Q: The target is N-(5'-phosphoribosyl)anthranilate isomerase from Lentisphaerota: MARENKIFVKICGMTCLEDALFAAECGADAIGFIAYPKSPRYVTPEKVLHLTSILKTGIRKVAVFVNPSLDEVNEYLAAGVDSVQLHGEETAEFAEKIAKFAEVWKALRPKTEDEVLFYRKFPASKFIIDAFSEKEYGGTGTKADWNLAKFAVGKLSAPLILAGGLNPANIAEAVNSVKPFGVDVSSGVESSPGIKDHAKMARLFEEIKKDAA

The starting design is a 69-residue minibinder: MTLEEIEEIIKDAAKNKRFAVAIKMAKYRRFVKFALEEGDEEEFEELFEELKEIAKEYQEEMKKEEEKQ

Co-folded model of the target and the binder:
Amino acid sequence: MARENKIFVKICGMTCLEDALFAAECGADAIGFIAYPKSPRYVTPEKVLHLTSILKTGIRKVAVFVNPSLDEVNEYLAAGVDSVQLHGEETAEFAEKIAKFAEVWKALRPKTEDEVLFYRKFPASKFIIDAFSEKEYGGTGTKADWNLAKFAVGKLSAPLILAGGLNPANIAEAVNSVKPFGVDVSSGVESSPGIKDHAKMARLFEEIKKDAA
Amino acid sequence: MTLEEIEEIIKDAAKNKRFAVAIKMAKYRRFVKFALEEGDEEEFEELFEELKEIAKEYQEEMKKEEEKQ
Repeated sequence: MARENKIFVKICGMTCLEDALFAAECGADAIGFIAYPKSPRYVTPEKVLHLTSILKTGIRKVAVFVNPSLDEVNEYLAAGVDSVQLHGEETAEFAEKIAKFAEVWKALRPKTEDEVLFYRKFPASKFIIDAFSEKEYGGTGTKADWNLAKFAVGKLSAPLILAGGLNPANIAEAVNSVKPFGVDVSSGVESSPGIKDHAKMARLFEEIKKDAA
Repeated sequence: MTLEEIEEIIKDAAKNKRFAVAIKMAKYRRFVKFALEEGDEEEFEELFEELKEIAKEYQEEMKKEEEKQ
């Protein structure tokens, strides 16, 4: 179905079937699985395969890595994910290797406009700007971070997805300010790490739909 | 044994919750497909034989479990 002016929506940090199915029902374009063992949202390739074998939708399934080996990437692809999100310090050379057999997304945490422009030719089909400022990967959005994301829109070789600290209360403002290709939400629709709050998720999509007018 | 038949065996393994072997077969299937795409006939034959062996071992394991029931 063709969608004009619709924001791409990814819900990340899926750990169970019920939450993934609810995200699909709400109209999410992608769901994310965290393949980084230090994350409280980590899921094994076996868990992912269990979920993907049941999910019969065309929803995009993204595995999120921090500095993976190629073998780890291939395990999650074998488990049924469609896309590989590189969220660490991966090189363009490593991304090129993956791009030969899978779609690659690249997450950035730029502090300056020059850092954004550095990634202009990185071989990714989508970029994620993560505005969260804590030690772990994943950020908290602020208006200062959104200004840099706003700058980045149209400056990279592929569509930009805004991430970091997004939730039902700020999603409309974030989308209006940045005008990104899409948004990526994780903790902002959770009741606890790795467990989605379905009421928050439904509200997120309601706020996105209101703003799309 | 064909790649199509192996696809069905992989699905069977997932249905039977044999996730580790299902992933192993799916990983080899990916390597087989890459070898075909690059035209590396020697690599294709080696990997495809390994994949078929894994699938055969799975089927024998499942047959033995049925015989115990």

Where do they meet?

A: Every structure and effect described here comes from computer prediction, not measurement. The binder's second helix lies against a helical patch of the target. Binder Phe19 rests on target Glu46, Leu49 and His50, and binder Ile23 on target Pro45, Glu46 and Leu49. Further along, the binder's Ala26, Lys27, Arg30 and Phe31 cover the target's Asp71, Asn74, Leu77 and Ala78.

Q: With the starting design as the current lead, does the K27Y variant bind more tightly?

A: No, predicted binding is weaker. Binder Lys27 forms a salt bridge with target Asp71 and leans on Asn74. Tyrosine has no positive charge to offer the aspartate, a likely reason for the loss, though the variant cannot be placed reliably on the target.

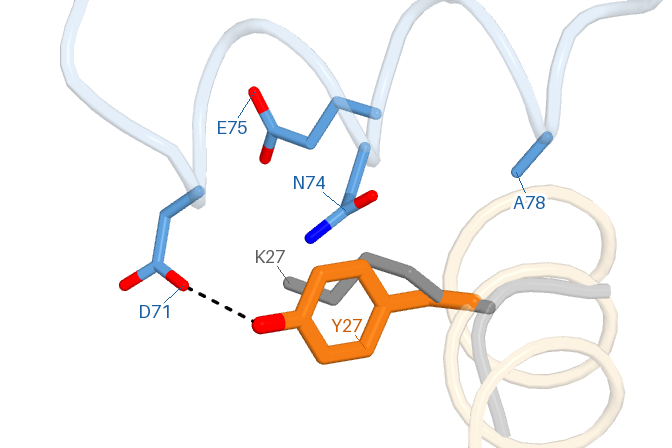
K27Y near target Asp71, Asn74, Glu75 and Ala78, with the old side chain gray, the new one orange and target residues blue. In every panel, a dashed line is a polar contact in that particular model; the text counts only contacts that most of the models share.

Q: If I introduce A20S, does binding go down?

A: No, it is predicted to hold steady. Binder Ala20 only grazes target Glu46, whereas serine donates a hydrogen bond to it. That bond may do little more than replace one with water. The serine is not kept.

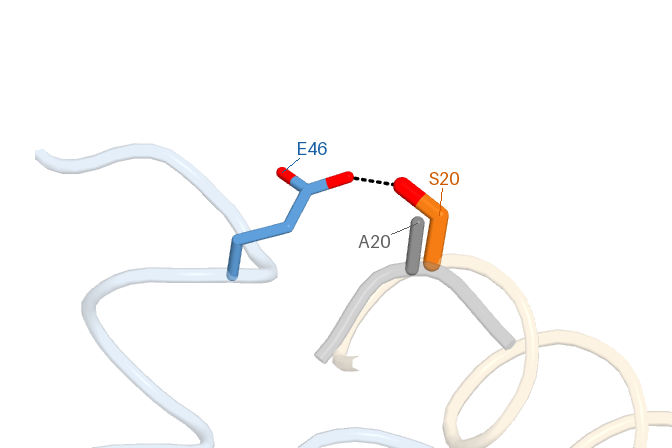
A20S beside target Glu46.

Q: What do A22V and F34Y together do to binding?

A: They impair it, by prediction. Binder Ala22 just brushes target Leu49, as binder Phe34 does target Phe101. Valine adds a branch that helices tolerate less well, and tyrosine adds a hydroxyl. The variant's position is uncertain, and those faint contacts don't explain the decline.

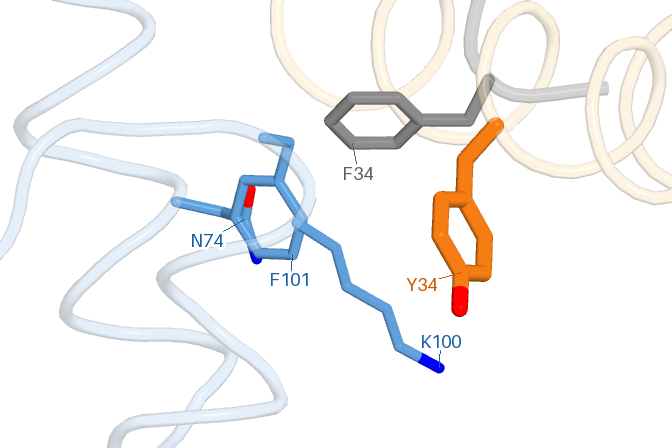
F34Y with target Asn74, Lys100 and Phe101.

Q: What is the expected affinity change for F19N with I23V?

A: A predicted decrease. Binder Phe19 and Ile23 jointly cover the target around Glu46 and Leu49. Asparagine is smaller and polar, and valine is a carbon short of isoleucine, so the pair probably buries less nonpolar surface. No dependable arrangement emerges, and the two effects can't be separated.

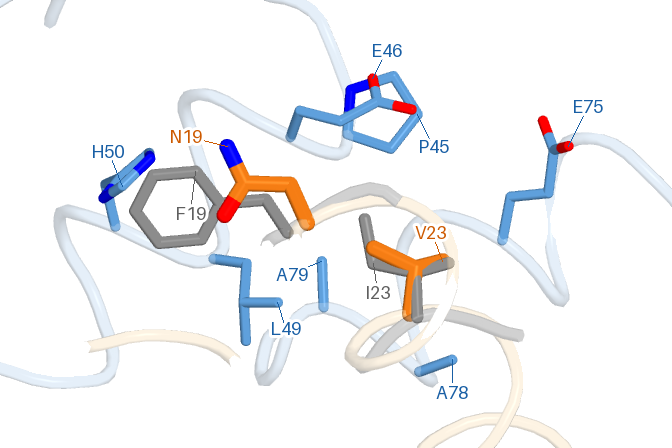
F19N and I23V among target residues including Pro45, Glu46, Leu49 and His50.

Q: Up, down or flat: binding after A20H and R30W?

A: Down, as modelled. Binder Ala20 hardly reaches target Glu46, but binder Arg30 lies across target Leu77 and Ala78. A rigid tryptophan may fit there less well than arginine's flexible stem. The new contacts are unclear, and histidine could share the blame.

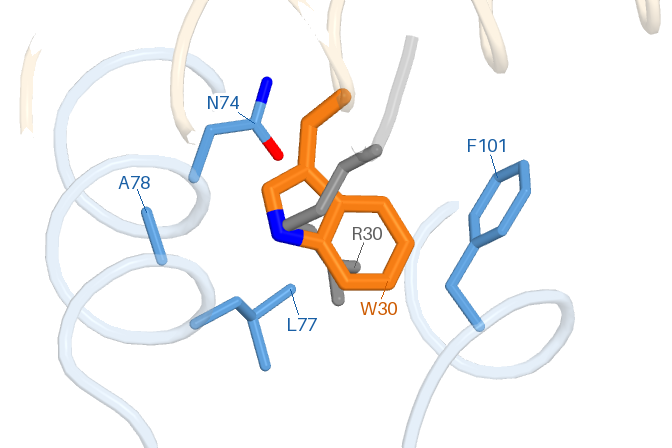
R30W with target Asn74, Leu77, Ala78 and Phe101.

Q: Does a variant with I23Y and A26Y bind more tightly than the current lead?

A: No, it is expected to bind more weakly. Binder Ile23 fits against target Pro45, Glu46 and Leu49, and binder Ala26 against target Ala78. Two alanines in contact suggest closely spaced helices, which bulky rings could wedge apart, though the variant has no settled position to confirm this.

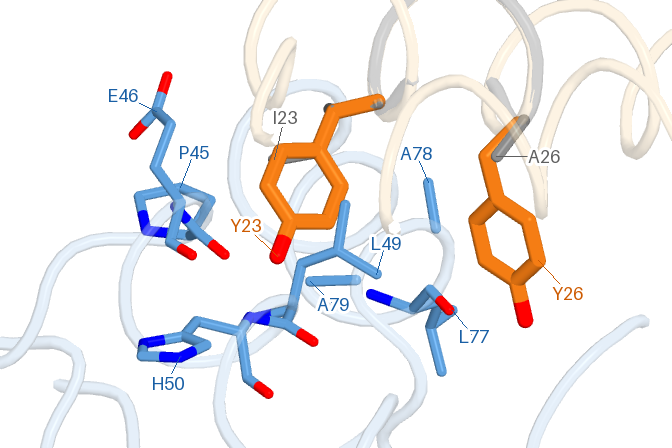
I23Y and A26Y, overlaid on the earlier design's pose, near target Pro45, Glu46, Leu49 and Ala78.

Q: If I introduce K27L and R30Y, does binding go down?

A: Yes, it drops in the prediction, and the docking becomes uncertain. Leucine cannot reproduce binder Lys27's salt bridge to target Asp71, while tyrosine replaces the arginine lying over target Leu77 and Ala78. Losing two positive charges near an acidic surface is a plausible cause.

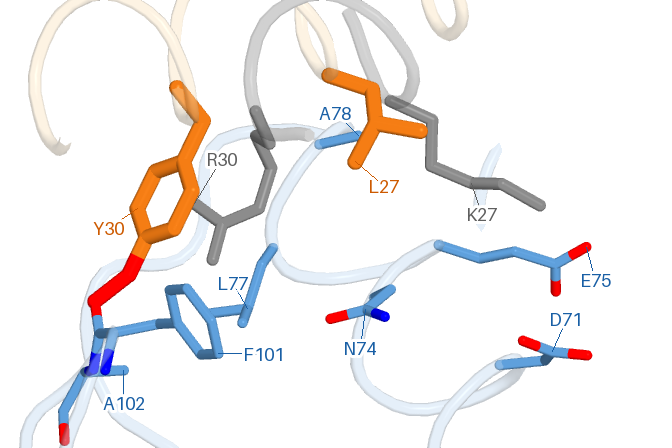
K27L and R30Y near target Asp71, Asn74, Leu77 and Ala78.

Q: Briefly, what do A14V and R30H do to binding?

A: They lower the computed affinity. Ala14, on the binder's first helix, only skims target Ser53. Histidine is shorter than arginine and mostly neutral, so it may not preserve binder Arg30's contact with target Leu77 and Ala78. Neither new side chain can be located reliably, and either could contribute.

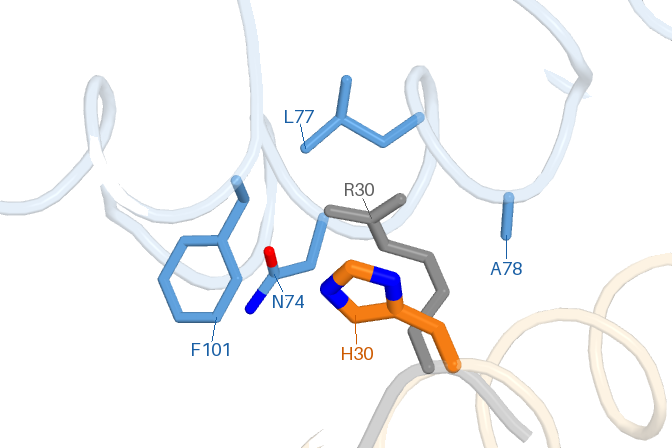
R30H with target Asn74, Leu77, Ala78 and Phe101.

Q: What affinity change is expected from A14L with F19T?

A: A decrease is expected. Binder Ala14 has little contact with target Ser53 to lose, while binder Phe19 spans target Glu46, Leu49 and His50. Threonine is probably too small to stand in for that ring, although the new geometry is unresolved and leucine's part is unknown.

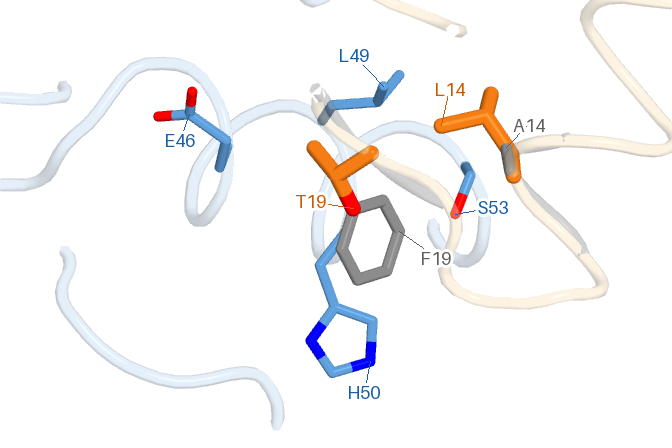
A14L and F19T, overlaid on the earlier design's pose, with target Glu46, Leu49, His50 and Ser53.

Q: Is binding up, down or flat after V21S and K27Y?

A: Down, in the prediction, with no trustworthy placement. Binder Val21 makes no lasting contact with the target, whereas tyrosine again removes the charge that pairs with target Asp71. K27Y is unfavorable alone, so it may suffice to explain this trial.

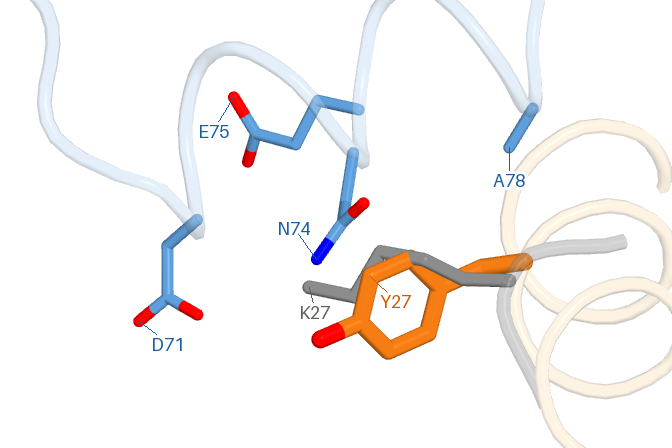
K27Y with target Asp71, Asn74, Glu75 and Ala78.

Q: Does R30I alone make the binder hold more tightly?

A: No, modelled binding is weaker. This isolates binder Arg30. Its target partners, Leu77 and Ala78, are nonpolar, yet a nonpolar replacement leaves the binder without a clear seat. Arginine's reach, flexibility or charge appears to supply something that short, branched isoleucine lacks.

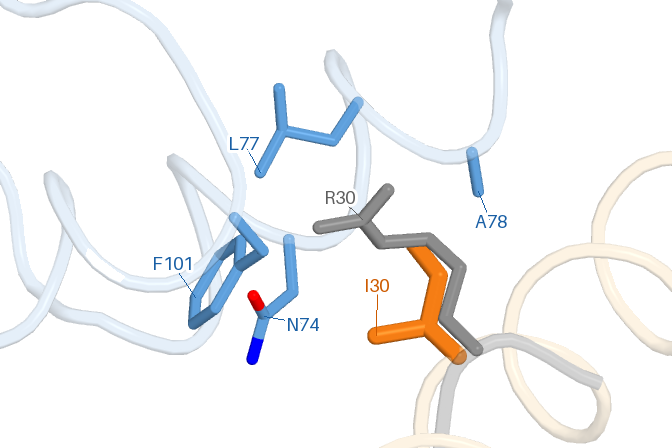
R30I with target Asn74, Leu77, Ala78 and Phe101.

Q: If I make the K27N replacement, does binding fall?

A: Yes, it is predicted to fall. Asparagine is polar, but short and uncharged, and its contacts can't be established. Like tyrosine and leucine, it cannot form binder Lys27's salt bridge with target Asp71, which suggests that polarity alone is not enough.

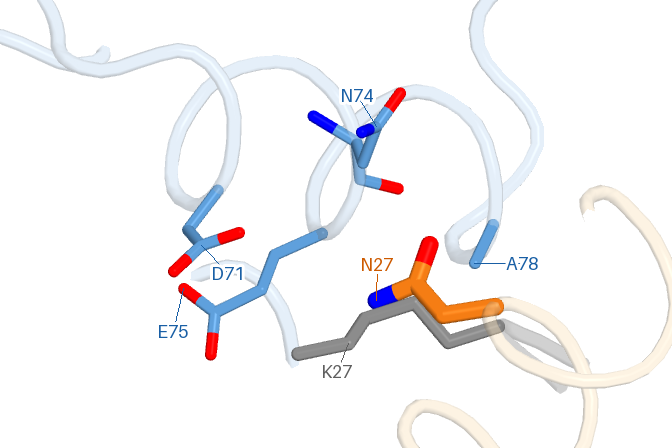
K27N with target Asp71, Asn74, Glu75 and Ala78.

Q: And the effect of A14L with R30V?

A: They impair predicted binding, so the starting design remains the current lead. Binder Ala14 scarcely meets target Ser53, and the variant's contacts are in doubt. Valine is short and branched like isoleucine, so it may similarly fail to replace binder Arg30 over target Leu77 and Ala78.

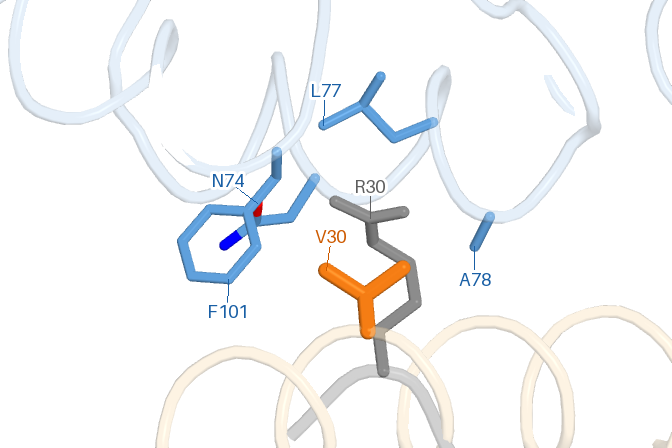
R30V with target Asn74, Leu77, Ala78 and Phe101.

Q: What is the expected affinity change for A20R with F34R?

A: A large predicted increase, and this variant becomes the current lead. Binder Ala20 and Phe34 make only glancing contact with target Glu46 and Phe101, respectively. Now binder Arg20 forms a salt bridge with target Glu46, while binder Arg34 hydrogen-bonds to target Asn74 and rests against Phe101. Long, positive side chains seem to secure both ends of the binding stretch on this acidic site, though neither replacement can be credited alone.

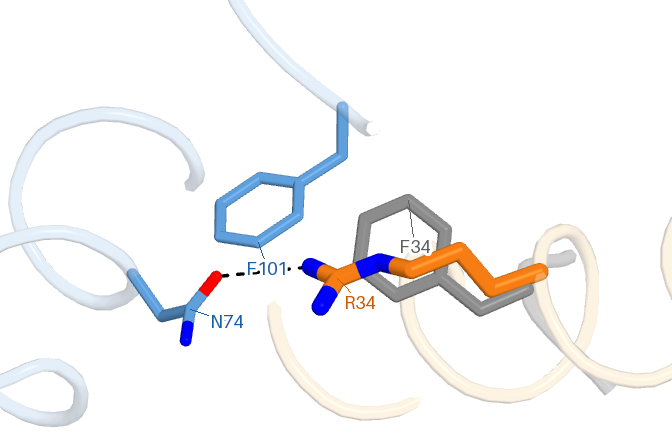
F34R with target Asn74 and Phe101.

Q: From that lead, is binding up, down or flat after R20K and F31G?

A: Far down, as computed, so both are discarded. Binder Arg20 pairs with target Glu46, and binder Phe31 covers target Asn74. Lysine keeps the charge but lacks arginine's broad hydrogen-bonding tip; glycine removes the ring and tends to loosen helices. Either could matter, and the variant finds no convincing fit.

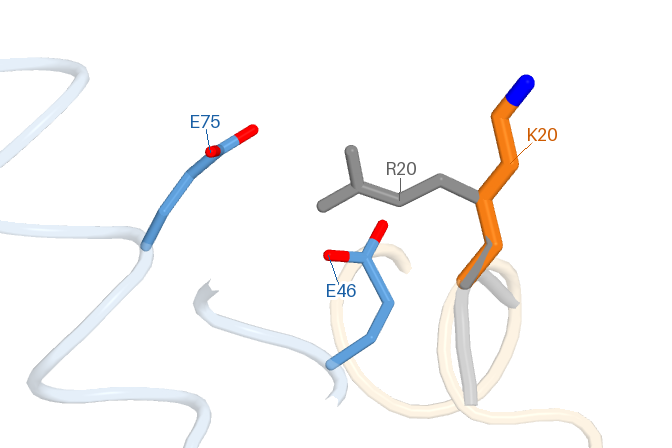
R20K, overlaid on the earlier design's pose, with target Glu46 and Glu75.

Q: With Arg20 and Arg34 in the binder, does K27Y give tighter binding?

A: No, predicted binding is much weaker, and the lysine stays. Here binder Lys27 bridges to target Asp71 and lies against Asn74 and Glu75. With tyrosine, the complex is again poorly defined. The added arginines apparently cannot make up for a charge missing at this spot.

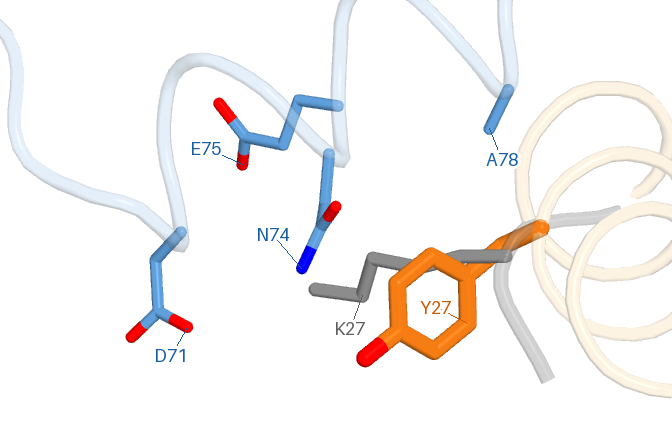
K27Y beside target Asp71, Asn74, Glu75 and Ala78.

Q: If I introduce A14I, does binding go down?

A: No, it is predicted to go up, making this the current lead. Binder Ala14, which by now lightly touches target Leu49, becomes an isoleucine that sits against it, and binder Ile23 gains contact with target Glu75. The larger side chain probably extends the nonpolar cover around that leucine. The earlier valine and leucine at position 14 come paired with replacements of binder Phe19 or Arg30, so their own effects are unknown.

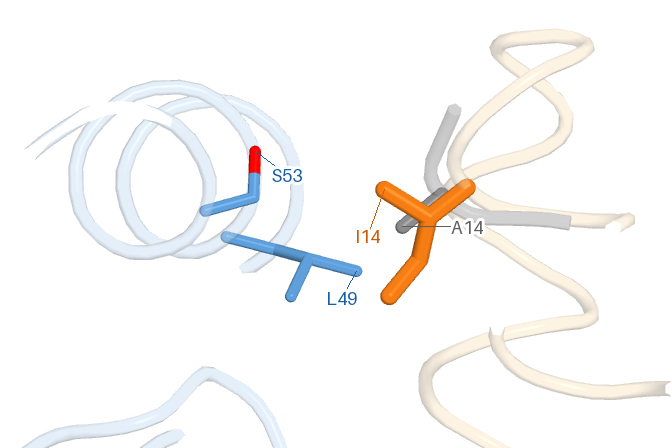
A14I with target Leu49 and Ser53.

Q: Briefly, what does R34V do to binding?

A: It weakens it in the prediction, so the arginine is kept. Binder Arg34 rests on target Phe101, whereas valine makes no consistent target contact, and binder Lys27 also loses its contact with target Glu75. Valine is probably too short to span the gap.

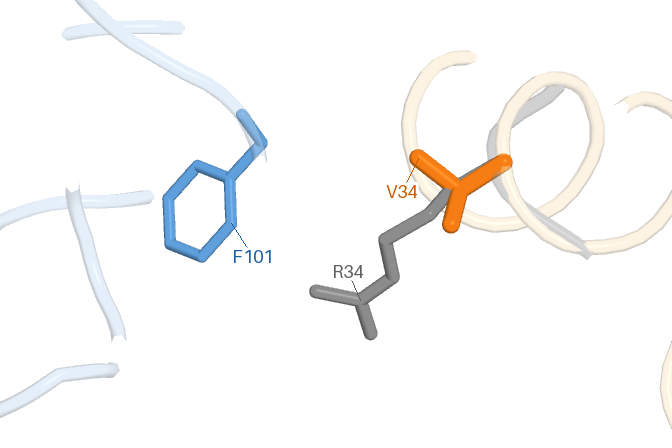
R34V beside target Phe101.

Q: Which design comes out best overall?

A: The one carrying A14I, A20R and F34R, which has a confidently modelled interface and is predicted to bind far better than the start: MTLEEIEEIIKDAIKNKRFRVAIKMAKYRRFVKRALEEGDEEEFEELFEELKEIAKEYQEEMKKEEEKQ

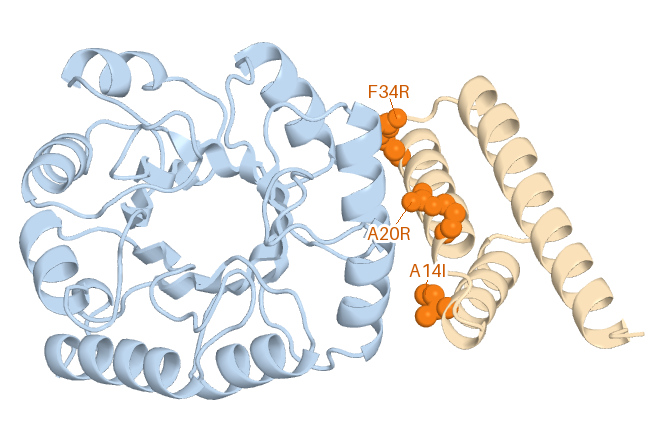
The final complex, with the target pale blue, the binder pale orange and the side chains from A14I, A20R and F34R as orange spheres.

Q: So what does this target want from a binder?

A: The predictions favor nonpolar cover around target Leu49, supplied by binder Ile14, Phe19 and Ile23, together with long, positive side chains along the second helix. In the final design, binder Arg20 forms salt bridges with target Glu46 and Glu75, and binder Lys27 with target Asp71. Binder Arg30 lies over target Leu77 and Ala78 and hydrogen-bonds to the backbone of target Phe101, the residue on which binder Arg34 rests.

They disfavor neutral replacements for binder Lys27 and short, branched ones for Arg30 or Arg34. On the less certain evidence of paired replacements, they also favor keeping binder Ala26 small opposite target Ala78, retaining the rings of binder Phe19 and Phe31, and neither shrinking nor enlarging binder Ile23.